The starting design is a nanobody (VHH) of 113 residues, and its target is a YciI family protein from Micrococcus, supplied as a sequence that may be only one domain of the whole. Residues are numbered sequentially along each chain, not by an antibody numbering scheme.

Target sequence: MSLYLITVWHAPGVHATGAAYQSPEEMQIAHERVSAYNAMLQNAGAFVGAGGLMPPEEALVVDATAAEGPEKASTAAEVRGGILARGDLQMGGFWIVEAPDDAGARTYAAEASFACGQPVELRRLQG

Starting design: DVQLVESGGGLVQPGGSLRLSCAASESISGILFMAWYRQGPGEQRELVAVISKLGSTAYADSVKGRFTISRDNAKNMVYLLMSNLRPEDTAVYYCNRFNSAPWGQGTQVTVSS

A model of the two together, with the target as the first chain:
């Protein structure tokens, strides 16, 4: 058994407008599917965690890599608004699941993608 | 398009049991989710039970412990075994690919003395 991270990605600006879905009905369908998907993961003993993220405009980048020791890290940290890795897509949500192998994890990722109606990225956690 | 035909509904007394069947026109073995929904009089259609390709299930709280969804990929069938039925279970029941159009005709379940 290994842990896997499944992340949901959207075009920029989608979180603020709700434009990830073509209609309120499609959004409601996705919410219902995701709720049931989470319950199915729990019933299978595969659910570790999940969450939807607030818009990336609310994100903070926190960097203490220039601090001179642990007792100064919190006060020496640089903090700025926005996301760290800018690009064509922004993370909107995630799952952490437990699967027996990569094939099982790919099936969980396909199910997550179908349930939420959005593309997902599947990455295995270091053991 | 996979066509889904529901059957097995009827009139039953409170506490009774029914098994609903859903016949698929094509193989369901690769379909990620198969689900049962219901729509009572004057109500919106609601998810009752869902089963994944891997066999994991989830149920609405109102039916948990009383209903069992299953799938038989070899027969292209999905089932809903309903036990200890209550008047509140009265509805048209639909089999669907997890709230994806098109919807079938459904099968009427009526729980009444």
């Amino acid at each position: 058994m290994s842990l896997y991270l499944i992340t949901v990605w959207h075009a920029p600006g989608v979180h603020a407008t709700g434009a990830a879905y073509q209609s309120p009905e499609e959004m409601q369908i996705a919410h219902e599917r995701v709720s049931a998907y989470n319950a199915m993961l729990q019933n299978a003993g595969a659910f570790v965690g999940a969450g939807g993220l607030m818009p990336p405009e609310e994100a903070l980048v926190v960097d203490a890599t220039a601090a001179e020791g642990p007792e100064k890290a919190s006060t020496a940290a640089e903090v700025r608004g926005g996301i760290l890795a800018r690009g064509d897509l922004q993370m909107g949500g995630f799952w952490i699941v437990e699967a027996p192998d990569d094939a099982g994890a790919r099936t969980y990722a396909a199910e997550a993608s179908f349930a939420c109606g959005q593309p997902v990225e599947l990455r295995r956690l270091q053991g | 398009d996979v066509q889904l035909v529901e059957s097995g509904g009827g009139l039953v007394q409170p506490g009774g049991s029914l098994r609903l069947s859903c016949a698929a026109s094509e193989s369901i073995s690769g379909i990620l989710f198969m689900a049962w929904y219901r729509q009572g009089p004057g109500e919106q259609r609601e998810l009752v039970a869902v089963i994944s390709k891997l066999g994991s299930t989830a149920y609405a709280d109102s039916v948990k412990g009383r209903f069992t969804i299953s799938r038989d990929n070899a027969k292209n069938m999905v089932y809903l075994l309903m036990s200890n039925l209550r008047p509140e279970d009265t509805a048209v029941y639909y089999c669907n690919r997890f709230n994806s159009a098109p919807w079938g005709q459904g099968t009427q379940v009526t729980v009444s003395s």

The nanobody sits on a helical face of the target. Two stretches of that face matter most: one runs from Ile29 to Ala44, the other from Gly104 to Ala115. The surface is mixed. Met40, Phe114 and several alanines offer greasy patches, while Arg33 and Glu111 bring opposite charges.

All three binding loops take part. In CDR1, Leu32 lies against target Ala110, Glu111 and Phe114, and its neighbor Phe33 reaches Tyr37, Met40, Glu111 and Phe114. In CDR2, Val50, Ser56 and Ala58 all meet Met40, Leu54 rests on Thr107 and Tyr108, and the backbone of Thr57 hydrogen-bonds to Asn43. In CDR3, Phe98 and Asn99 each make a backbone hydrogen bond to Arg33, and Ser100 adds another hydrogen bond to the same residue.

Everything here is computed, not measured: a model predicts each interface, and the changes in binding are that model's scores. Each variant is compared with the parent sequence, meaning the best design so far.

The first variant carries F33M and A58W. In the parent sequence, Phe33 is the CDR1 aromatic touching target Tyr37, Met40, Glu111 and Phe114, while Ala58 is a small CDR2 contact to Met40. Together the mutations are predicted to weaken binding, so the parent sequence stays as it is. The model gives no interface it trusts for this variant, so there are no new contacts to read. Tryptophan is far bulkier than alanine and may not fit, but the pair cannot be separated.

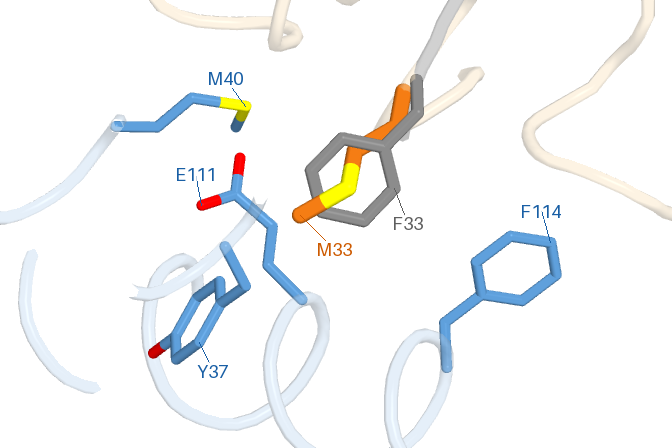
Binder mutation F33M near target Tyr37, Met40, Glu111 and Phe114, with the old side chain in gray, the new one in orange and the target's residues in blue. Only one of the repeated predictions is pictured each time, with dashes for its possible hydrogen bonds; some don't hold up in repeat predictions, and the text doesn't count them.

The next variant pairs F33Y with S52G. Phe33 has the contacts just described; Ser52, in CDR2, only grazes target Met40 and Glu111. The pair is expected to enhance affinity, and both mutations are carried forward. Tyr33 gives up target Tyr37 but keeps Met40, Glu111 and Phe114, and its side chain now hydrogen-bonds to the backbone of Glu111. Gly52 still only grazes the surface, while the backbone of binder Lys53 gains a hydrogen bond to Glu111. These added polar contacts may help, though the credit cannot be divided between the mutations.

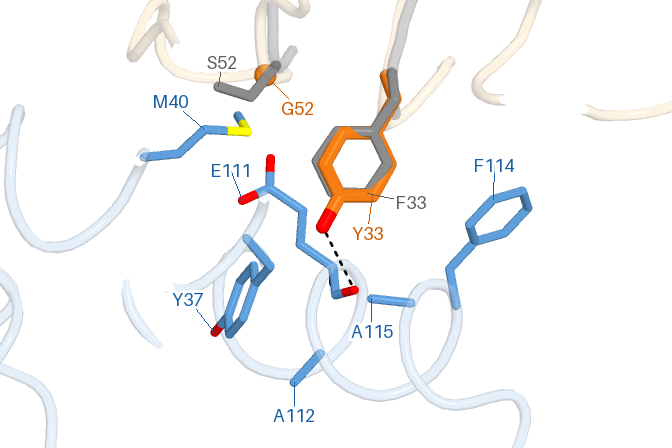
Binder mutations F33Y and S52G beside target Tyr37, Met40, Glu111 and Phe114.

S56P and F98M come next, one in CDR2 and one in CDR3. Ser56 packs against target Met40. Phe98 lies on Arg33, Ala36 and Phe114 and hydrogen-bonds to Arg33 through its backbone. This variant is expected to be a stronger binder, and it becomes the parent sequence. Pro56 keeps Met40 and adds Ala44, while Met98 reproduces every contact of the phenylalanine. Proline is less polar than serine, which may suit the Met40 and Ala44 patch, but the two mutations were not tested apart.

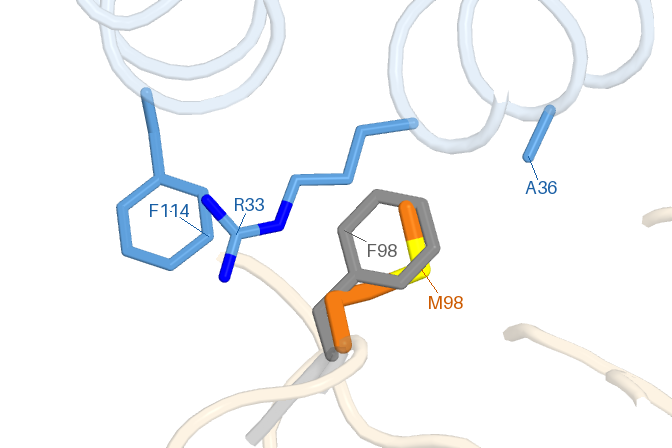
Binder mutation F98M facing target Arg33, Ala36 and Phe114.

G52D puts an acidic side chain at a CDR2 position where glycine just brushes target Met40 and Glu111. The mutation is predicted to be severely damaging, and Gly52 is kept. The model no longer settles on a reliable interface. A likely reason is charge: aspartate and Glu111 are both negative and would be close together.

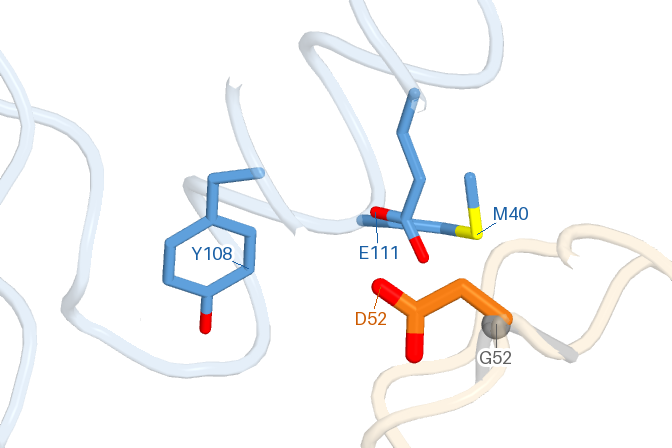
Binder mutation G52D near target Met40, Tyr108 and Glu111.

Y33L returns to CDR1. Tyr33 packs on target Met40, Glu111 and Phe114, and its side chain holds the hydrogen bond to the Glu111 backbone. Predicted affinity is higher with leucine, and Leu33 joins the parent sequence. Yet the contact list shrinks: Leu33 touches only Met40 and Glu111, the side-chain hydrogen bond is gone, and neighboring Leu32 lets go of Phe114. The contacts therefore do not explain the gain. Because this is a single mutation, though, the predicted benefit belongs to it alone.

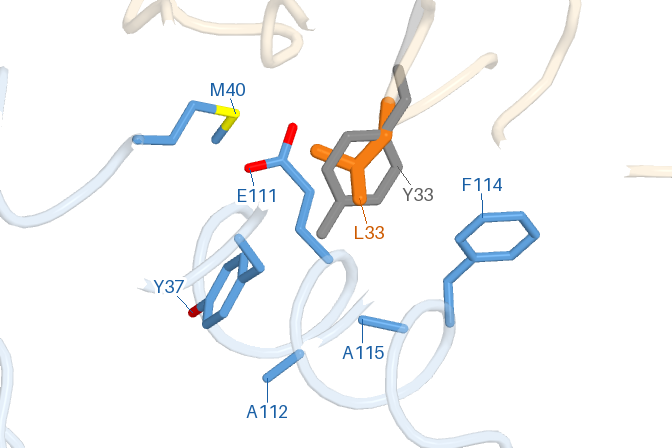
Binder mutation Y33L beside target Met40, Glu111 and Phe114.

L32Y and P56T are tried together. Leu32 packs on target Ala110 and Glu111, and Pro56 on Met40 and Ala44. The pair is predicted to weaken binding, so neither is kept. Tyr32 holds both of leucine's contacts and adds Thr107, and Thr56 touches the same two residues as proline. Nothing in these contacts accounts for the loss, nor do they show which mutation is responsible.

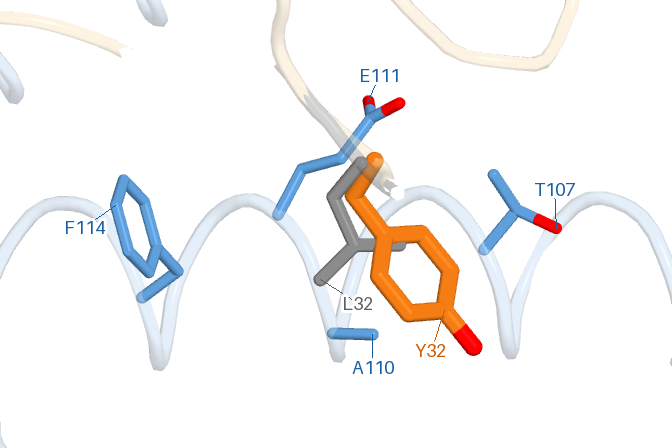
Binder mutation L32Y near target Thr107, Ala110, Glu111 and Phe114.

L32E and N99D each introduce a negative charge. Leu32 sits on target Ala110 and Glu111; Asn99, in CDR3, packs on Ile29 and hydrogen-bonds to Arg33 through its backbone. This variant is expected to be a much weaker binder, and the parent sequence stands. The nanobody shifts on the target. Glu32 now meets only Phe114, and Asp99 loses its hydrogen bond, staying only loosely near Ile29 and Arg33. Leu33 trades Met40 and Glu111 for Arg33, Lys53 leaves Thr107, and the binder's own Tyr37 packs on and hydrogen-bonds to target Glu32. Repulsion between Glu32 of the binder and Glu111 of the target may contribute, but the roles of the two mutations remain tangled.

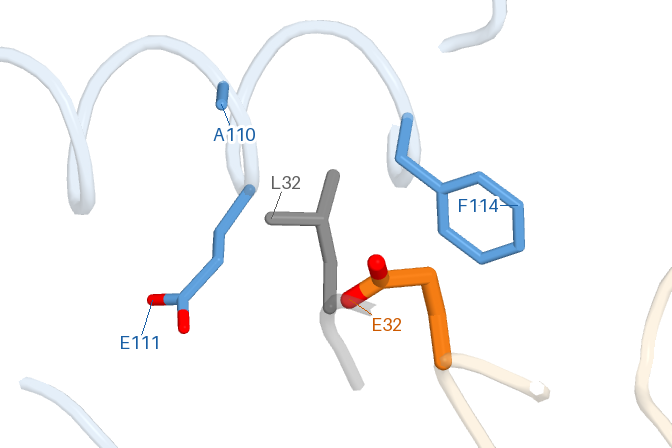
Binder mutation L32E near target Ala110, Glu111 and Phe114.

L32M and L33G change adjacent CDR1 residues. Leu32 contacts target Ala110 and Glu111, and Leu33 contacts Met40 and Glu111. Predicted affinity is far lower, and both leucines remain. Met32 keeps the contacts of the old residue, but Gly33 has no lasting contact with the target. Elsewhere Asn99 gains a hydrogen bond to target Glu32, and Leu54 loses Gly104. The likeliest weakness is the missing side chain at 33, although the methionine cannot be cleared.

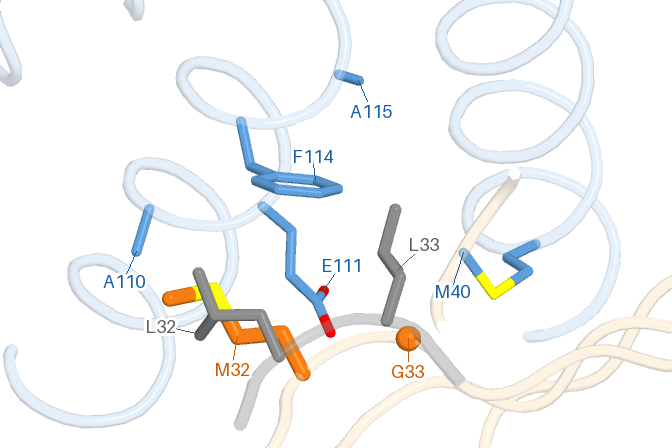
Binder mutations L32M and L33G beside target Met40, Ala110, Glu111 and Phe114.

L32Q tests position 32 on its own, swapping the leucine that packs on target Ala110 and Glu111 for a polar side chain. It is expected to reduce affinity, and Leu32 stays. Gln32 touches the same two residues, so the contact list shows no difference. One possible reason is that an uncharged polar side chain gains less than leucine from lying against Ala110.

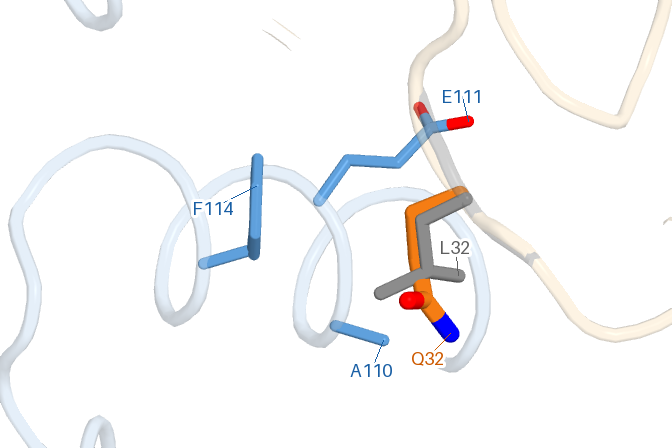
Binder mutation L32Q near target Ala110, Glu111 and Phe114.

G52M and L54Q both fall in CDR2. Gly52 skims target Met40 and Glu111, while Leu54 packs on Gly104, Thr107 and Tyr108. Together they are predicted to be highly damaging, and the parent sequence is unchanged. No dependable interface emerges, so the loss cannot be traced to particular contacts. Methionine adds bulk where there was none, and glutamine replaces a greasy side chain with a polar one; either could hurt.

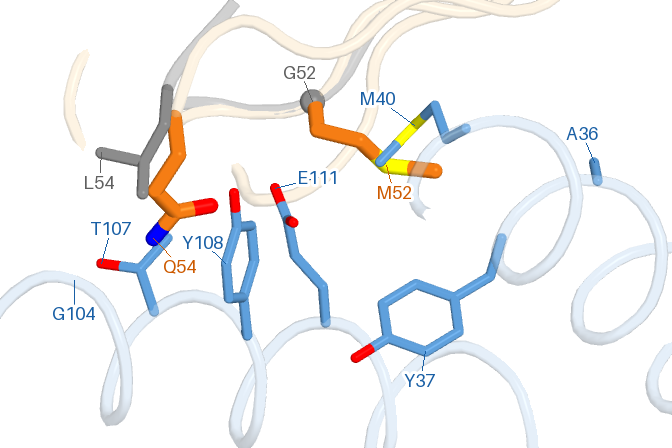
Binder mutations G52M and L54Q, with the variant laid onto the earlier design's pose, near target Met40, Gly104, Thr107, Tyr108 and Glu111.

I51V and T57I are a milder pair. Ile51 has only a marginal contact with target Met40, and Thr57 hydrogen-bonds to Asn43 through its backbone. The variant is expected to be a weaker binder, so neither mutation is adopted. Val51 remains marginal and Ile57 keeps the backbone hydrogen bond. The contacts offer no explanation, and the two effects stay unseparated.

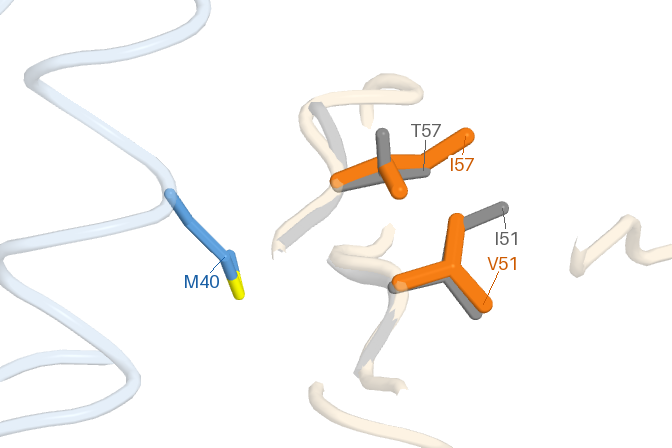
Binder mutations T57I and I51V near target Met40.

L32F and S100K join a CDR1 mutation to one in CDR3. Leu32 packs on target Ala110 and Glu111, and Ser100 hydrogen-bonds to Arg33. Binding is predicted to weaken, and the parent sequence holds. Phe32 gains Thr107 while keeping the older contacts. Lys100 loses the hydrogen bond to Arg33 and packs on Phe114 instead, as Met98 gives up that phenylalanine. Placing a positive lysine near the positive Arg33 is a plausible drawback, though Phe32 may share the blame.

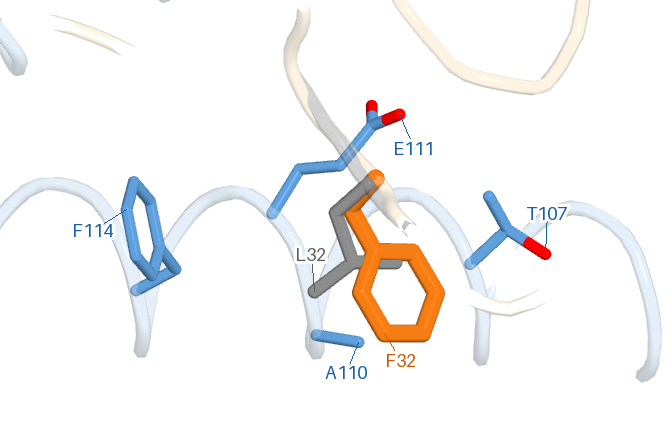
Binder mutation L32F near target Thr107, Ala110, Glu111 and Phe114.

G52S restores the serine of the starting design at a position where glycine makes only slight contact with target Met40 and Glu111. The mutation is predicted to be tolerated, with affinity about the same, and the parent sequence keeps glycine. Ser52 packs on Met40 and hydrogen-bonds to Glu111, and Pro56 picks up Tyr108. These extra contacts bring no predicted gain; perhaps the cost of burying a polar side chain offsets them.

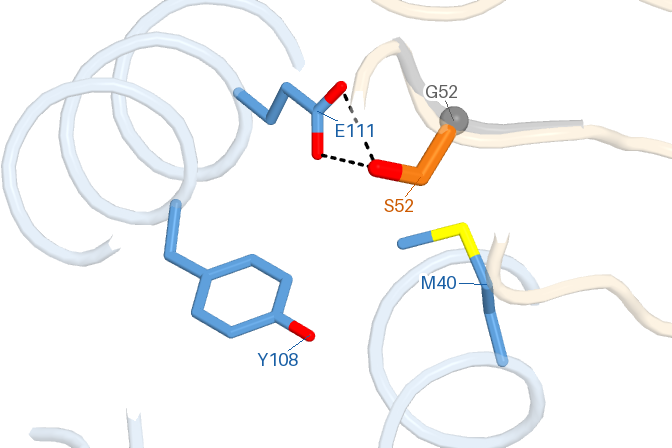
Binder mutation G52S near target Met40, Tyr108 and Glu111.

L33P replaces the CDR1 leucine that packs on target Met40 and Glu111. Predicted affinity is lower, and Leu33 stays. Pro33 keeps Glu111 and reaches Phe114 but no longer touches Met40. Losing that greasy contact may be what costs it.

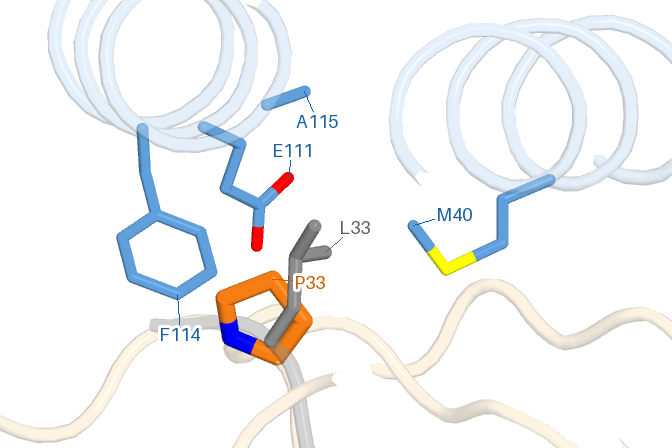
Binder mutation L33P near target Met40, Glu111 and Phe114.

K53R and L54S sit side by side in CDR2. Lys53 packs on target Thr107 and hydrogen-bonds to Glu111 through its backbone; Leu54 covers Gly104, Thr107 and Tyr108. The pair is predicted to weaken binding greatly, and both original residues are retained. Arg53 preserves the lysine's contacts. Ser54 keeps Thr107 and gains hydrogen bonds to Glu111, one of them from its backbone, but loses Gly104 and Tyr108. Farther away, Leu32 gains Phe114, and binder Tyr37 and Asn99 both reach target Glu32, while Met98 loses Phe114 and Asn99 loses its backbone hydrogen bond to Arg33. The small, polar serine probably fills leucine's place poorly, though K53R is not ruled out.

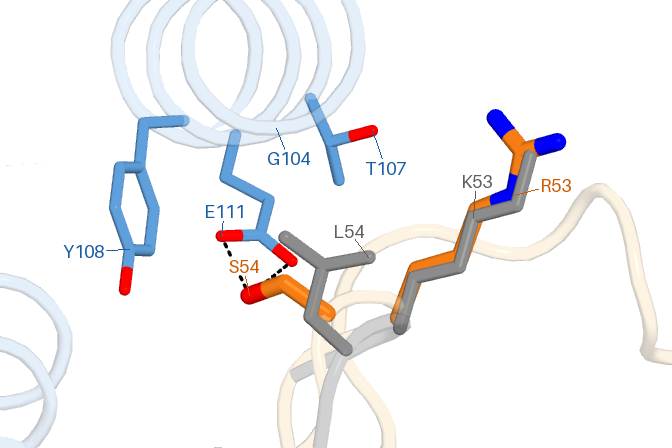
Binder mutations L54S and K53R near target Gly104, Thr107, Tyr108 and Glu111.

K53F tests position 53 alone, where lysine packs on target Thr107 and its backbone hydrogen-bonds to Glu111. The mutation is predicted to be damaging, and Lys53 remains. Phe53 keeps both contacts, so the list itself shows no loss. What disappears is a positive charge in the neighborhood of the negative Glu111, which may matter even without a listed side-chain contact.

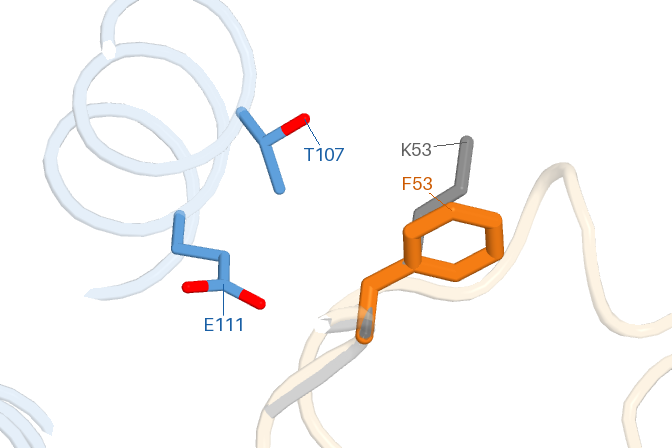
Binder mutation K53F near target Thr107 and Glu111.

L32R and L33G again alter the paired CDR1 leucines, which together cover target Met40, Ala110 and Glu111. The variant is expected to bind far more weakly, and the parent sequence is left alone. The model finds no interface to rely on. Glycine removes the greasy side chain at 33, a likely problem, but the arginine beside it could be equally at fault.

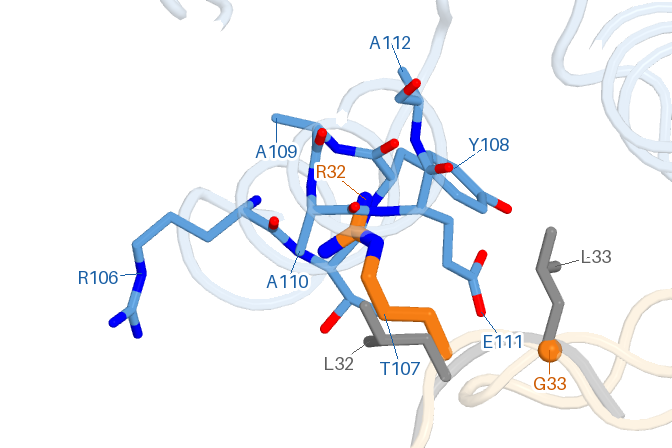
Binder mutations L32R and L33G, with the variant laid onto the earlier design's pose, near target Thr107, Ala110 and Glu111.

T57Y changes a CDR2 residue whose listed contact is a backbone hydrogen bond to target Asn43. Predicted affinity drops sharply, and Thr57 is kept. Here too the modelled interface is unreliable. Tyrosine is much larger than threonine, and there may be no room for it.

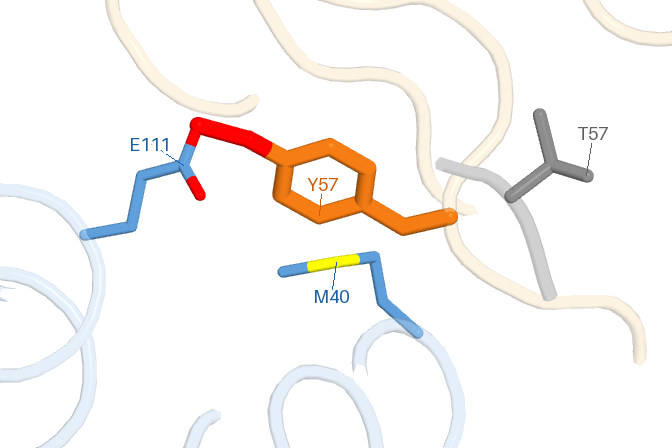
Binder mutation T57Y near target Met40 and Glu111.

The best design overall therefore carries F33L, S52G, S56P and F98M relative to the start. It is predicted to bind far more strongly than the starting design, and its modelled interface is a confident one.

Final design: DVQLVESGGGLVQPGGSLRLSCAASESISGILLMAWYRQGPGEQRELVAVIGKLGPTAYADSVKGRFTISRDNAKNMVYLLMSNLRPEDTAVYYCNRMNSAPWGQGTQVTVSS

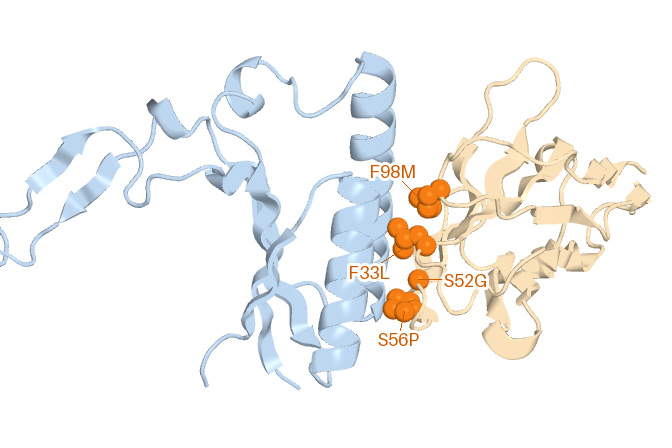
The whole final complex, with the target in pale blue, the binder in pale orange and the side chains that differ from the start as orange spheres.

For this target, the predictions favor a compact, mostly greasy CDR1 and CDR2 surface, anchored by CDR3 hydrogen bonds to target Arg33. Position 33 wants a hydrophobic side chain that reaches Met40. Leucine is the best found there, proline is worse, and both variants with glycine fare very badly, though each also changes position 32. Leucine is likewise favored at 32: glutamine alone weakens predicted binding, and no other replacement helps, although those all came with partners.

In CDR2, position 52 should stay small and uncharged. Glycine and serine score about the same, aspartate near Glu111 is strongly disfavored, and methionine fails in company with L54Q. Lysine suits 53 better than phenylalanine. Leucine at 54 covers Gly104, Thr107 and Tyr108, and the polar replacements do badly, always alongside a second mutation. Proline at 56 fits the Met40 and Ala44 patch, but its benefit was never isolated from that of F98M. Threonine should stay at 57, where tyrosine is sharply disfavored, and small alanine at 58 is the cautious choice, since tryptophan was tried only with F33M.

In CDR3, methionine at 98 serves at least as part of a favorable pair. Asn99 and Ser100 hold Arg33 through hydrogen bonds, and the variants that alter them, each also mutated at position 32, are predicted to be weaker. The broad cautions are to avoid negative charge near Glu111, bulk where the binder is small, and gaps where leucine packs. A longer contact list is not a reliable guide either: Y33L gains with fewer contacts, and G52S adds contacts without improving the prediction.